Mutations in a minibinder against a DUF3848 protein

The target was a DUF3848 domain-containing protein from Bacillota.

Target sequence: MAVDYNDLLYEKAQKEYDDLIAELKELPSEQVIERAYEKVIKENILCILEDSQRDQKEAKALYLEKYPLDRAYQDWLKSDVSETAMLRDSIDDTAKDVVKERREKQRESR

Starting binder sequence: SAAEARRRFRALGAQHARRMQRYMDARDASAEEPLTPAERQATLDGVARVARRVLGVAVFFGLLSEDELNN

Co-folded model of the target and the binder:
């Protein structure tokens, strides 16, 4: 069957998370403490990406981001969003923003 | 020290709790989507879960033992 961008997105985010864990293992205790919240929230986002079926255009847009997990996390920090259900809504909003940004880049490159 | 590290990890959970309190306050102020009792309980459960999981980072990376978390 056709490519499922939800699967590709999850795989990319999983690798990104694994790289974060590897990085934290090399850091001094002070920096691990400072980034513990980041680790927990990114883990939650990863679980949501694993369990969700997002529109293919939106999943593809997120998949094409260099660091989709970190993009979703940074948008979470900027928003007045909360718990797992609201993280899901924030991820949806992020995907829509990325689609809009790519349309703008296409217009600018003409 | 273990006690100092535990306090710092707990402070991160408290920061998240304050963020979630702002969310609950915004919902309570909304005429369109007031927070239901079930939604409030789920939010509070999530706050407790994040606080616990932040402390779990300490154990996962070997910064505190489980005994040190409980004391």
């Amino acid at each position: 069957m056709a490519v499922d961008y939800n699967d590709l997105l999850y795989e990319k985010a999983q690798k990104e998370y694994d790289d974060l864990i590897a990085e934290l293992k090399e850091l001094p205790s002070e920096q691990v403490i400072e980034r513990a919240y980041e680790k927990v929230i990114k883990e939650n986002i990863l679980c949501i990406l694993e369990d969700s079926q997002r529109d293919q255009k939106e999943a593809k847009a997120l998949y094409l981001e260099k660091y989709p997990l970190d993009r979703a996390y940074q948008d979470w920090l900027k928003s007045d969003v909360s718990e797992t259900a609201m993280l899901r809504d924030s991820i949806d909003d992020t995907a829509k923003d990325v689609v809009k940004e790519r349309r703008e880049k296409q217009r600018e490159s003409r | 020290s273990a006690a100092e590290a535990r306090r710092r990890f707990r402070a991160l959970g408290a920061q998240h709790a304050r963020r979630m309190q702002r969310y609950m306050d915004a919902r309570d102020a909304s005429a369109e989507e007031p927070l239901t009792p079930a939604e409030r309980q789920a939010t509070l459960d999530g706050v407790a879960r994040v606080a616990r999981r932040v402390l779990g980072v300490a154990v996962f990376f070997g910064l505190l033992s489980e005994d040190e978390l409980n004391n």

All structures and binding changes described here were computed by a model, not measured.

Trial 1. The double mutation R8H/Y23N, in the binder's first helix, was predicted to impair binding relative to the starting design. Arg8 had formed a salt bridge with target Glu30 and rested against Ile33, while binder Tyr23 had met target Met86. The variant could not be placed reliably, leaving its contacts unknown, and the starting design was retained.

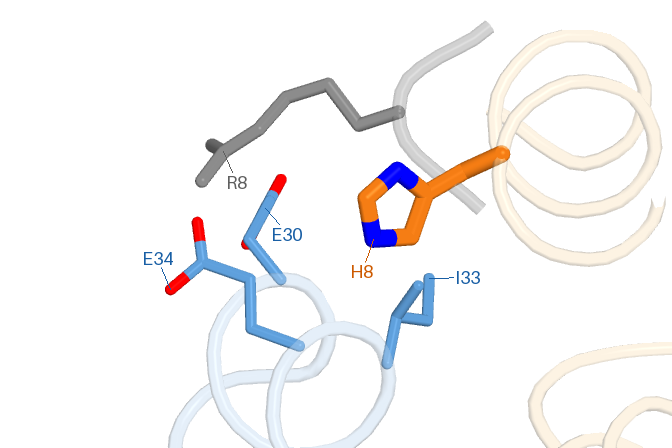
R8H is shown with the old side chain in gray, the new one in orange, and target Glu30, Ile33 and Glu34 in blue. Only one of the repeated predictions is pictured each time, with dashes for its possible hydrogen bonds; the text goes by what most predictions agree on, which may be fewer bonds.

Trial 2. R53Q, in the second helix, was predicted to improve binding. Glutamine kept arginine's contact with target Val40 and its hydrogen bond to Asn44, but gave up the salt bridge to Glu43. That charge pair was apparently dispensable, and a shorter side chain may have cost less to hold in place. This variant became the best design so far.

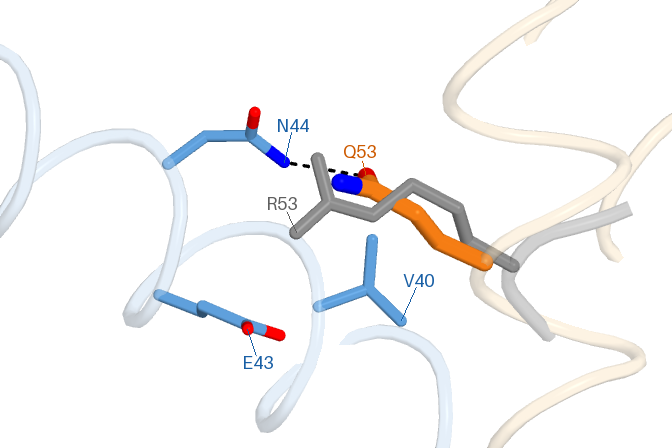
R53Q is shown beside target Val40, Glu43 and Asn44.

Trial 3. Q53Y/L63H, spanning the second helix and the following loop, was predicted to impair binding severely and was discarded. No dependable bound structure emerged. A bulky ring could have disrupted Gln53's fit against target Val40 and Asn44, or polar histidine could have been a poor substitute for Leu63 against target Ser29 and Val32.

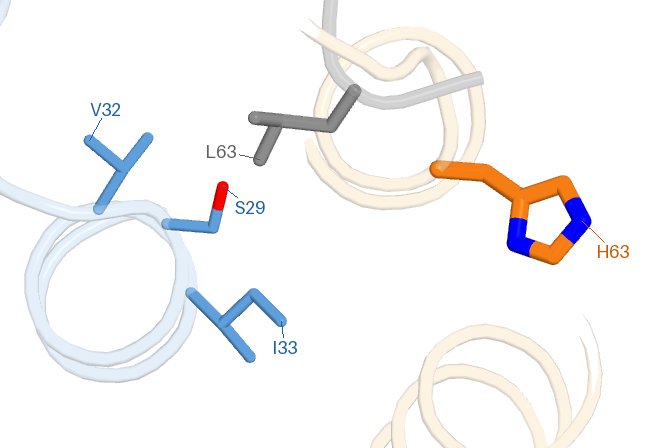
L63H is overlaid on the earlier design's pose, near target Ser29, Val32 and Ile33.

Trial 4. In the first helix, R8H/R22Q was predicted to impair binding. His8 still touched target Ile33 but lacked the salt bridge to Glu30, as might be expected of a shorter, mostly neutral residue. Binder Arg22 had leaned on target Met86, whereas Gln22 only grazed target Asp80 and Val81. Either loss could have mattered, and neither mutation was kept.

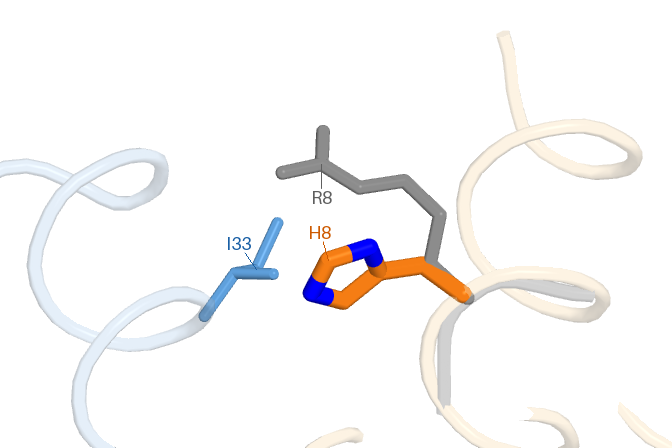
R8H is shown by target Ile33, with the old binder superimposed on the new pose.

Trial 5. Q53H/F60L, both in the second helix, was predicted to impair binding greatly and was set aside. The pair replaced the glutamine that hydrogen-bonded to target Asn44 and the aromatic ring that lay against target Ile21. The modelled complex was too uncertain to show what either new residue did.

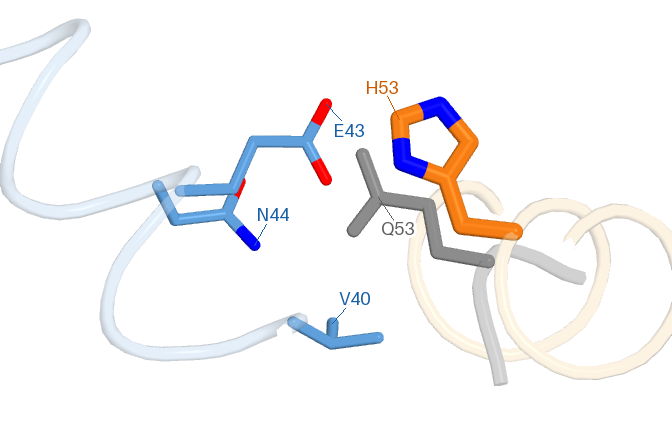
Q53H is placed on the earlier design's pose, beside target Val40, Glu43 and Asn44.

Trial 6. The first-helix pair F9L/R22H was predicted to improve binding greatly. Phe9 had touched target Ile33 and Ala36, and the smaller Leu9 kept only the Ile33 contact. His22 had no stable partner in place of target Met86. Elsewhere, binder Phe60 gained contact with target Lys39, and binder Phe61 with target Ile21 and Lys39. The binder may therefore have settled into a closer fit, though neither mutation could be credited alone. Both were carried forward.

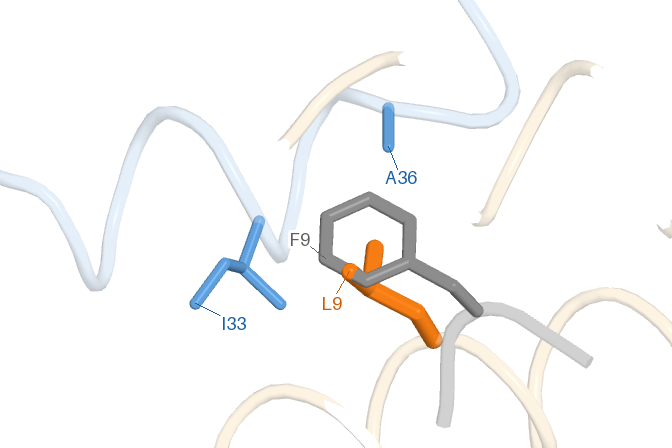
F9L is shown with target Ile33 and Ala36.

Trial 7. F60E, in the second helix, left predicted binding about the same. The phenylalanine had lain against target Ile21 and Lys39, while glutamate formed a salt bridge with that lysine. The charge pair plausibly made up for the lost nonpolar contact. The best design so far kept Phe60.

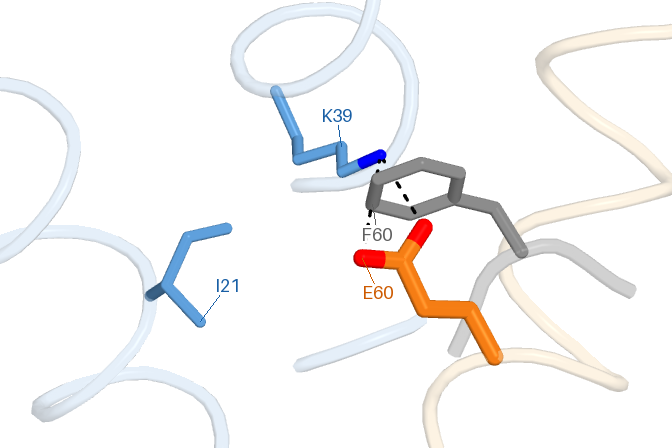
F60E appears alongside target Ile21 and Lys39.

Trial 8. The loop mutation L63N was predicted to impair binding. Asparagine stayed against target Ser29 and added a hydrogen bond to it, but lost leucine's contact with target Val32. Binder His22 also picked up target Val81. These gains apparently did not repay the loss of hydrophobic packing, so Leu63 stayed.

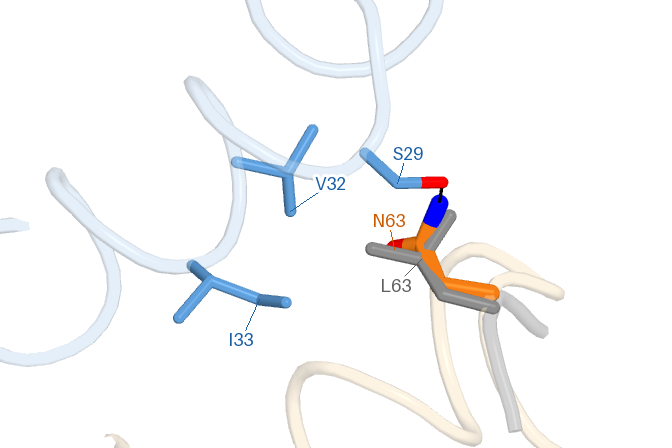
L63N is drawn with target Ser29, Val32 and Ile33.

Trial 9. H16Y/R19Q, in the first helix, was predicted to impair binding sharply. Tyr16 remained against target Tyr37 without histidine's hydrogen bond. Arg19 had hydrogen-bonded to the backbone of target Trp76 and Ser79, whereas Gln19 simply rested on target Ser82. The lost bonds probably outweighed a new one between binder Arg49 and target Asn44, and the pair was dropped.

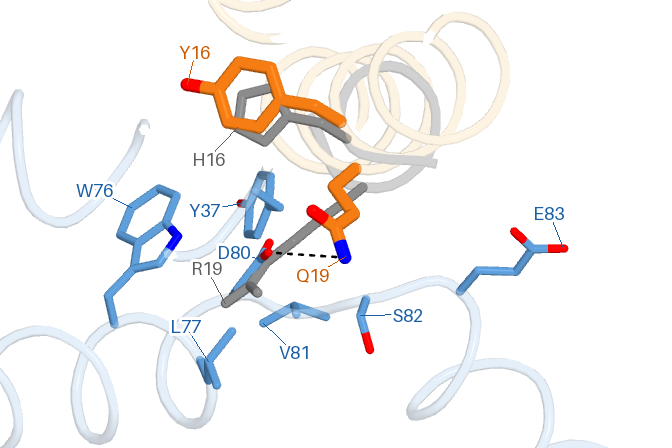
H16Y/R19Q is shown amid target residues including Tyr37, Trp76, Asp80 and Ser82.

Trial 10. On its own, V50R in the second helix was predicted to impair binding. Valine had only brushed target Tyr37, Val40 and Asn44, and arginine made a hydrogen bond to Asn44, so the contacts did not explain the result. Accommodating a long, charged side chain there may have been costly. Val50 was retained.

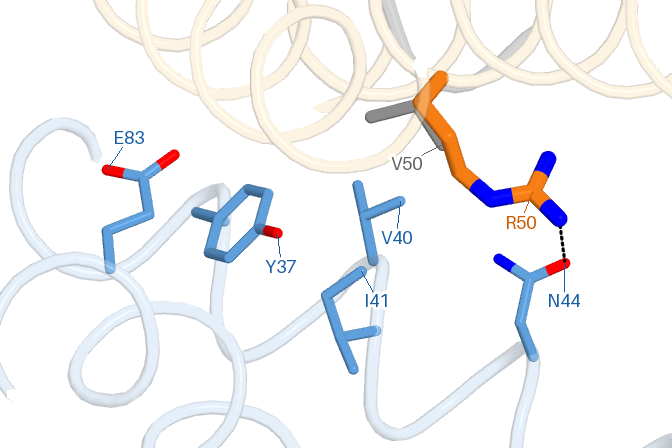
V50R is shown near target Tyr37, Val40, Ile41, Asn44 and Glu83.

Trial 11. With Q15M/V54L, one mutation in each helix, predicted binding was essentially unchanged. Met15 reached target Tyr37, where glutamine had made no lasting contact, and Leu54 extended valine's coverage of target Val40 to Ala36 and Tyr37. Binder Val50 also settled against target Val40. However, binder Phe60 and Phe61 both lost target Lys39, and Phe61 lost target Ile21. Gains and losses may have cancelled, and the pair was not adopted.

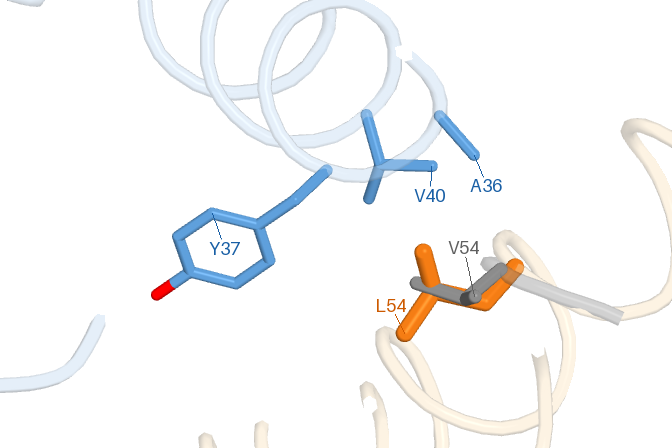
V54L is shown beside target Ala36, Tyr37 and Val40.

Trial 12. The second-helix pair R49Y/Q53V was predicted to impair binding heavily and was rejected. Arg49 had only skimmed target Asn44 and Thr84, while Gln53 had supplied a hydrogen bond to target Asn44 that valine's side chain could not make. This offered one possible cause, but with no reliable placement of the variant, Tyr49 remained a suspect too.

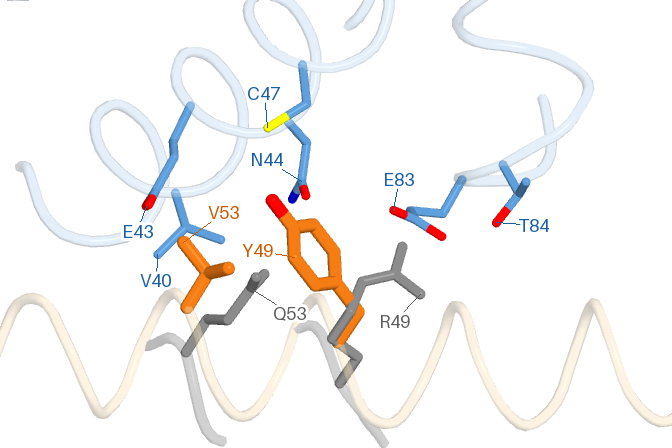
R49Y/Q53V is overlaid on the earlier design's pose, with target residues including Val40, Asn44 and Thr84.

Trial 13. Q53N/F61M, also in the second helix, was predicted to impair binding. The shorter Asn53 still met target Val40 but lost the bond to Asn44. Met61 kept target Val32 but exchanged Ile21, Leu24, Lys25 and Lys39 for Ser29 and Ile33. Binder Phe60 took up target Leu24, Lys25 and Val32, while binder Leu63 lost target Ser29 and Val32. The missing bond, the rearrangement or both could have been responsible, and the best design so far stood.

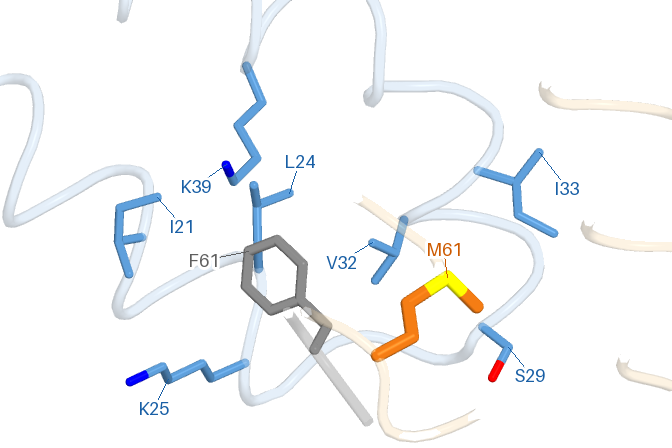
F61M is drawn among target residues including Ile21, Leu24, Lys25, Val32 and Ile33.

Trial 14. R19L/V57Y, which altered both helices, was predicted to impair binding strongly and went no further. Leucine could not reproduce Arg19's hydrogen bonds to the target backbone, and tyrosine may have been too large for Val57's place against target Ala36. Without a trustworthy complex, both explanations remained tentative.

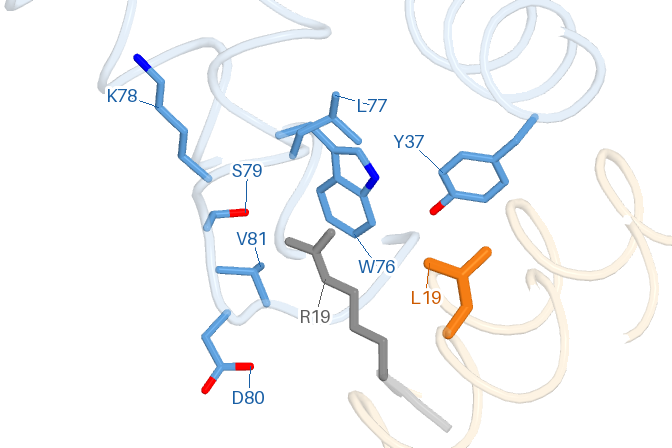
R19L is set on the earlier design's pose, near target residues including Trp76, Ser79 and Asp80.

Trial 15. Y23F/V57L, again one mutation per helix, was predicted to impair binding by a large margin. Tyr23 had contacted target Val81 and Met86, and binder Val57 had sat against target Ala36. The model found no convincing arrangement for the variant, so the missing hydroxyl at position 23 could not be separated from the added bulk at 57. Neither mutation was kept.

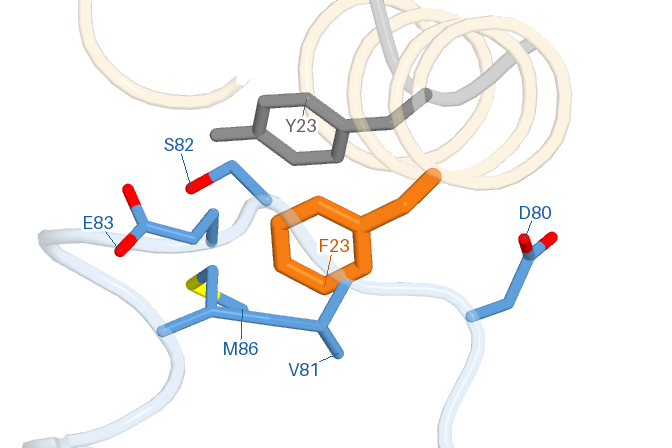
Y23F is superimposed on the earlier design's pose, with target residues including Val81 and Met86.

Trial 16. A5V/V54L, in the first and second helices respectively, was predicted to improve binding. Val5 rested against target Ile33, which alanine had scarcely reached. Leu54 again covered target Ala36, Tyr37 and Val40, with binder Val50 joining it on Val40. Meanwhile, binder Leu9, Phe60 and Phe61 lost target Ile33, Lys39 and Ile21, respectively. The contrast with trial 11 suggested a contribution from Val5, although neither mutation was tested alone. Both were kept.

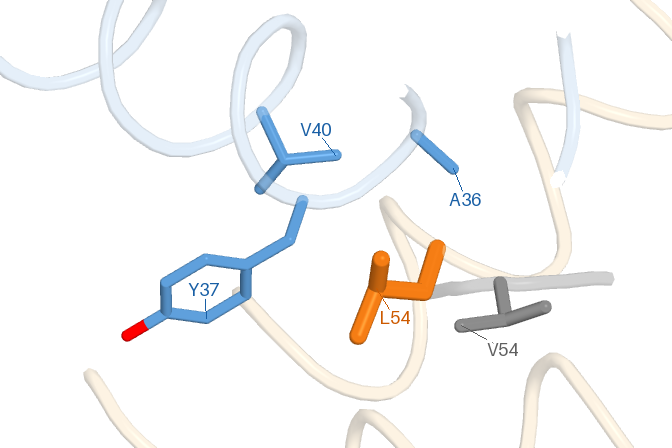
V54L appears with target Ala36, Tyr37 and Val40.

The best design overall came from trial 16. It carried A5V/F9L/R22H/R53Q/V54L and was predicted to bind far better than the starting design, with a confidently modelled interface.

Final binder sequence: SAAEVRRRLRALGAQHARRMQHYMDARDASAEEPLTPAERQATLDGVARVARQLLGVAVFFGLLSEDELNN

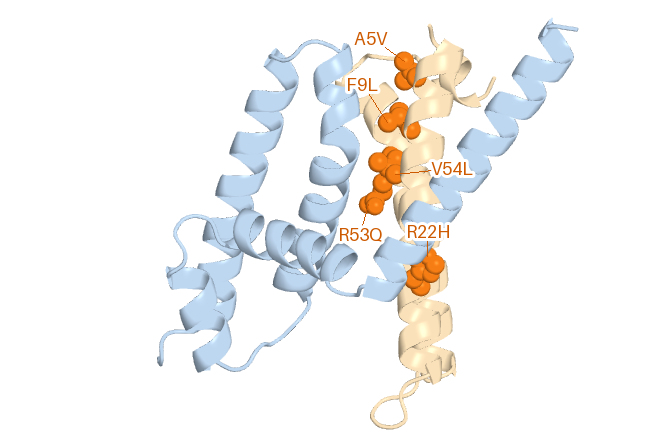
The whole final complex is shown with the target in pale blue, the binder in pale orange and the side chains that differ from the start as orange spheres.

Taken together, the predictions favored nonpolar side chains of well-matched size along the target's helices. Binder Val5 covered target Ile33, while binder Val50, Leu54 and Val57 shared the patch formed by target Ala36, Tyr37 and Val40. Binder Phe60 met target Ile21, although glutamate served about equally well at position 60. The ring of binder Phe61 spanned target Leu24, Lys25, Val32 and Lys39, and binder Leu63 lay over target Ser29, Val32 and Ile33. Binder Leu9 and His22 were favored as a pair, though neither was a main contact in the final complex.

Around this surface, the predictions favored polar residues with the reach and geometry to meet specific partners. These were Arg8 for target Glu30, His16 for target Tyr37, and Gln53 for target Asn44. Binder Arg19 bonded to the target backbone in earlier designs and formed a salt bridge with target Asp80 in the final one.

The clearest changes to avoid, each predicted to impair binding on its own, were arginine at binder position 50 and asparagine at 63, even though both added a hydrogen bond. With less certainty, because the mutations came in pairs, the predictions also disfavored enlarging binder Val57, swapping Gln53 for a shorter or aromatic residue, and replacing Arg8, His16, Arg19, Tyr23 or Phe61.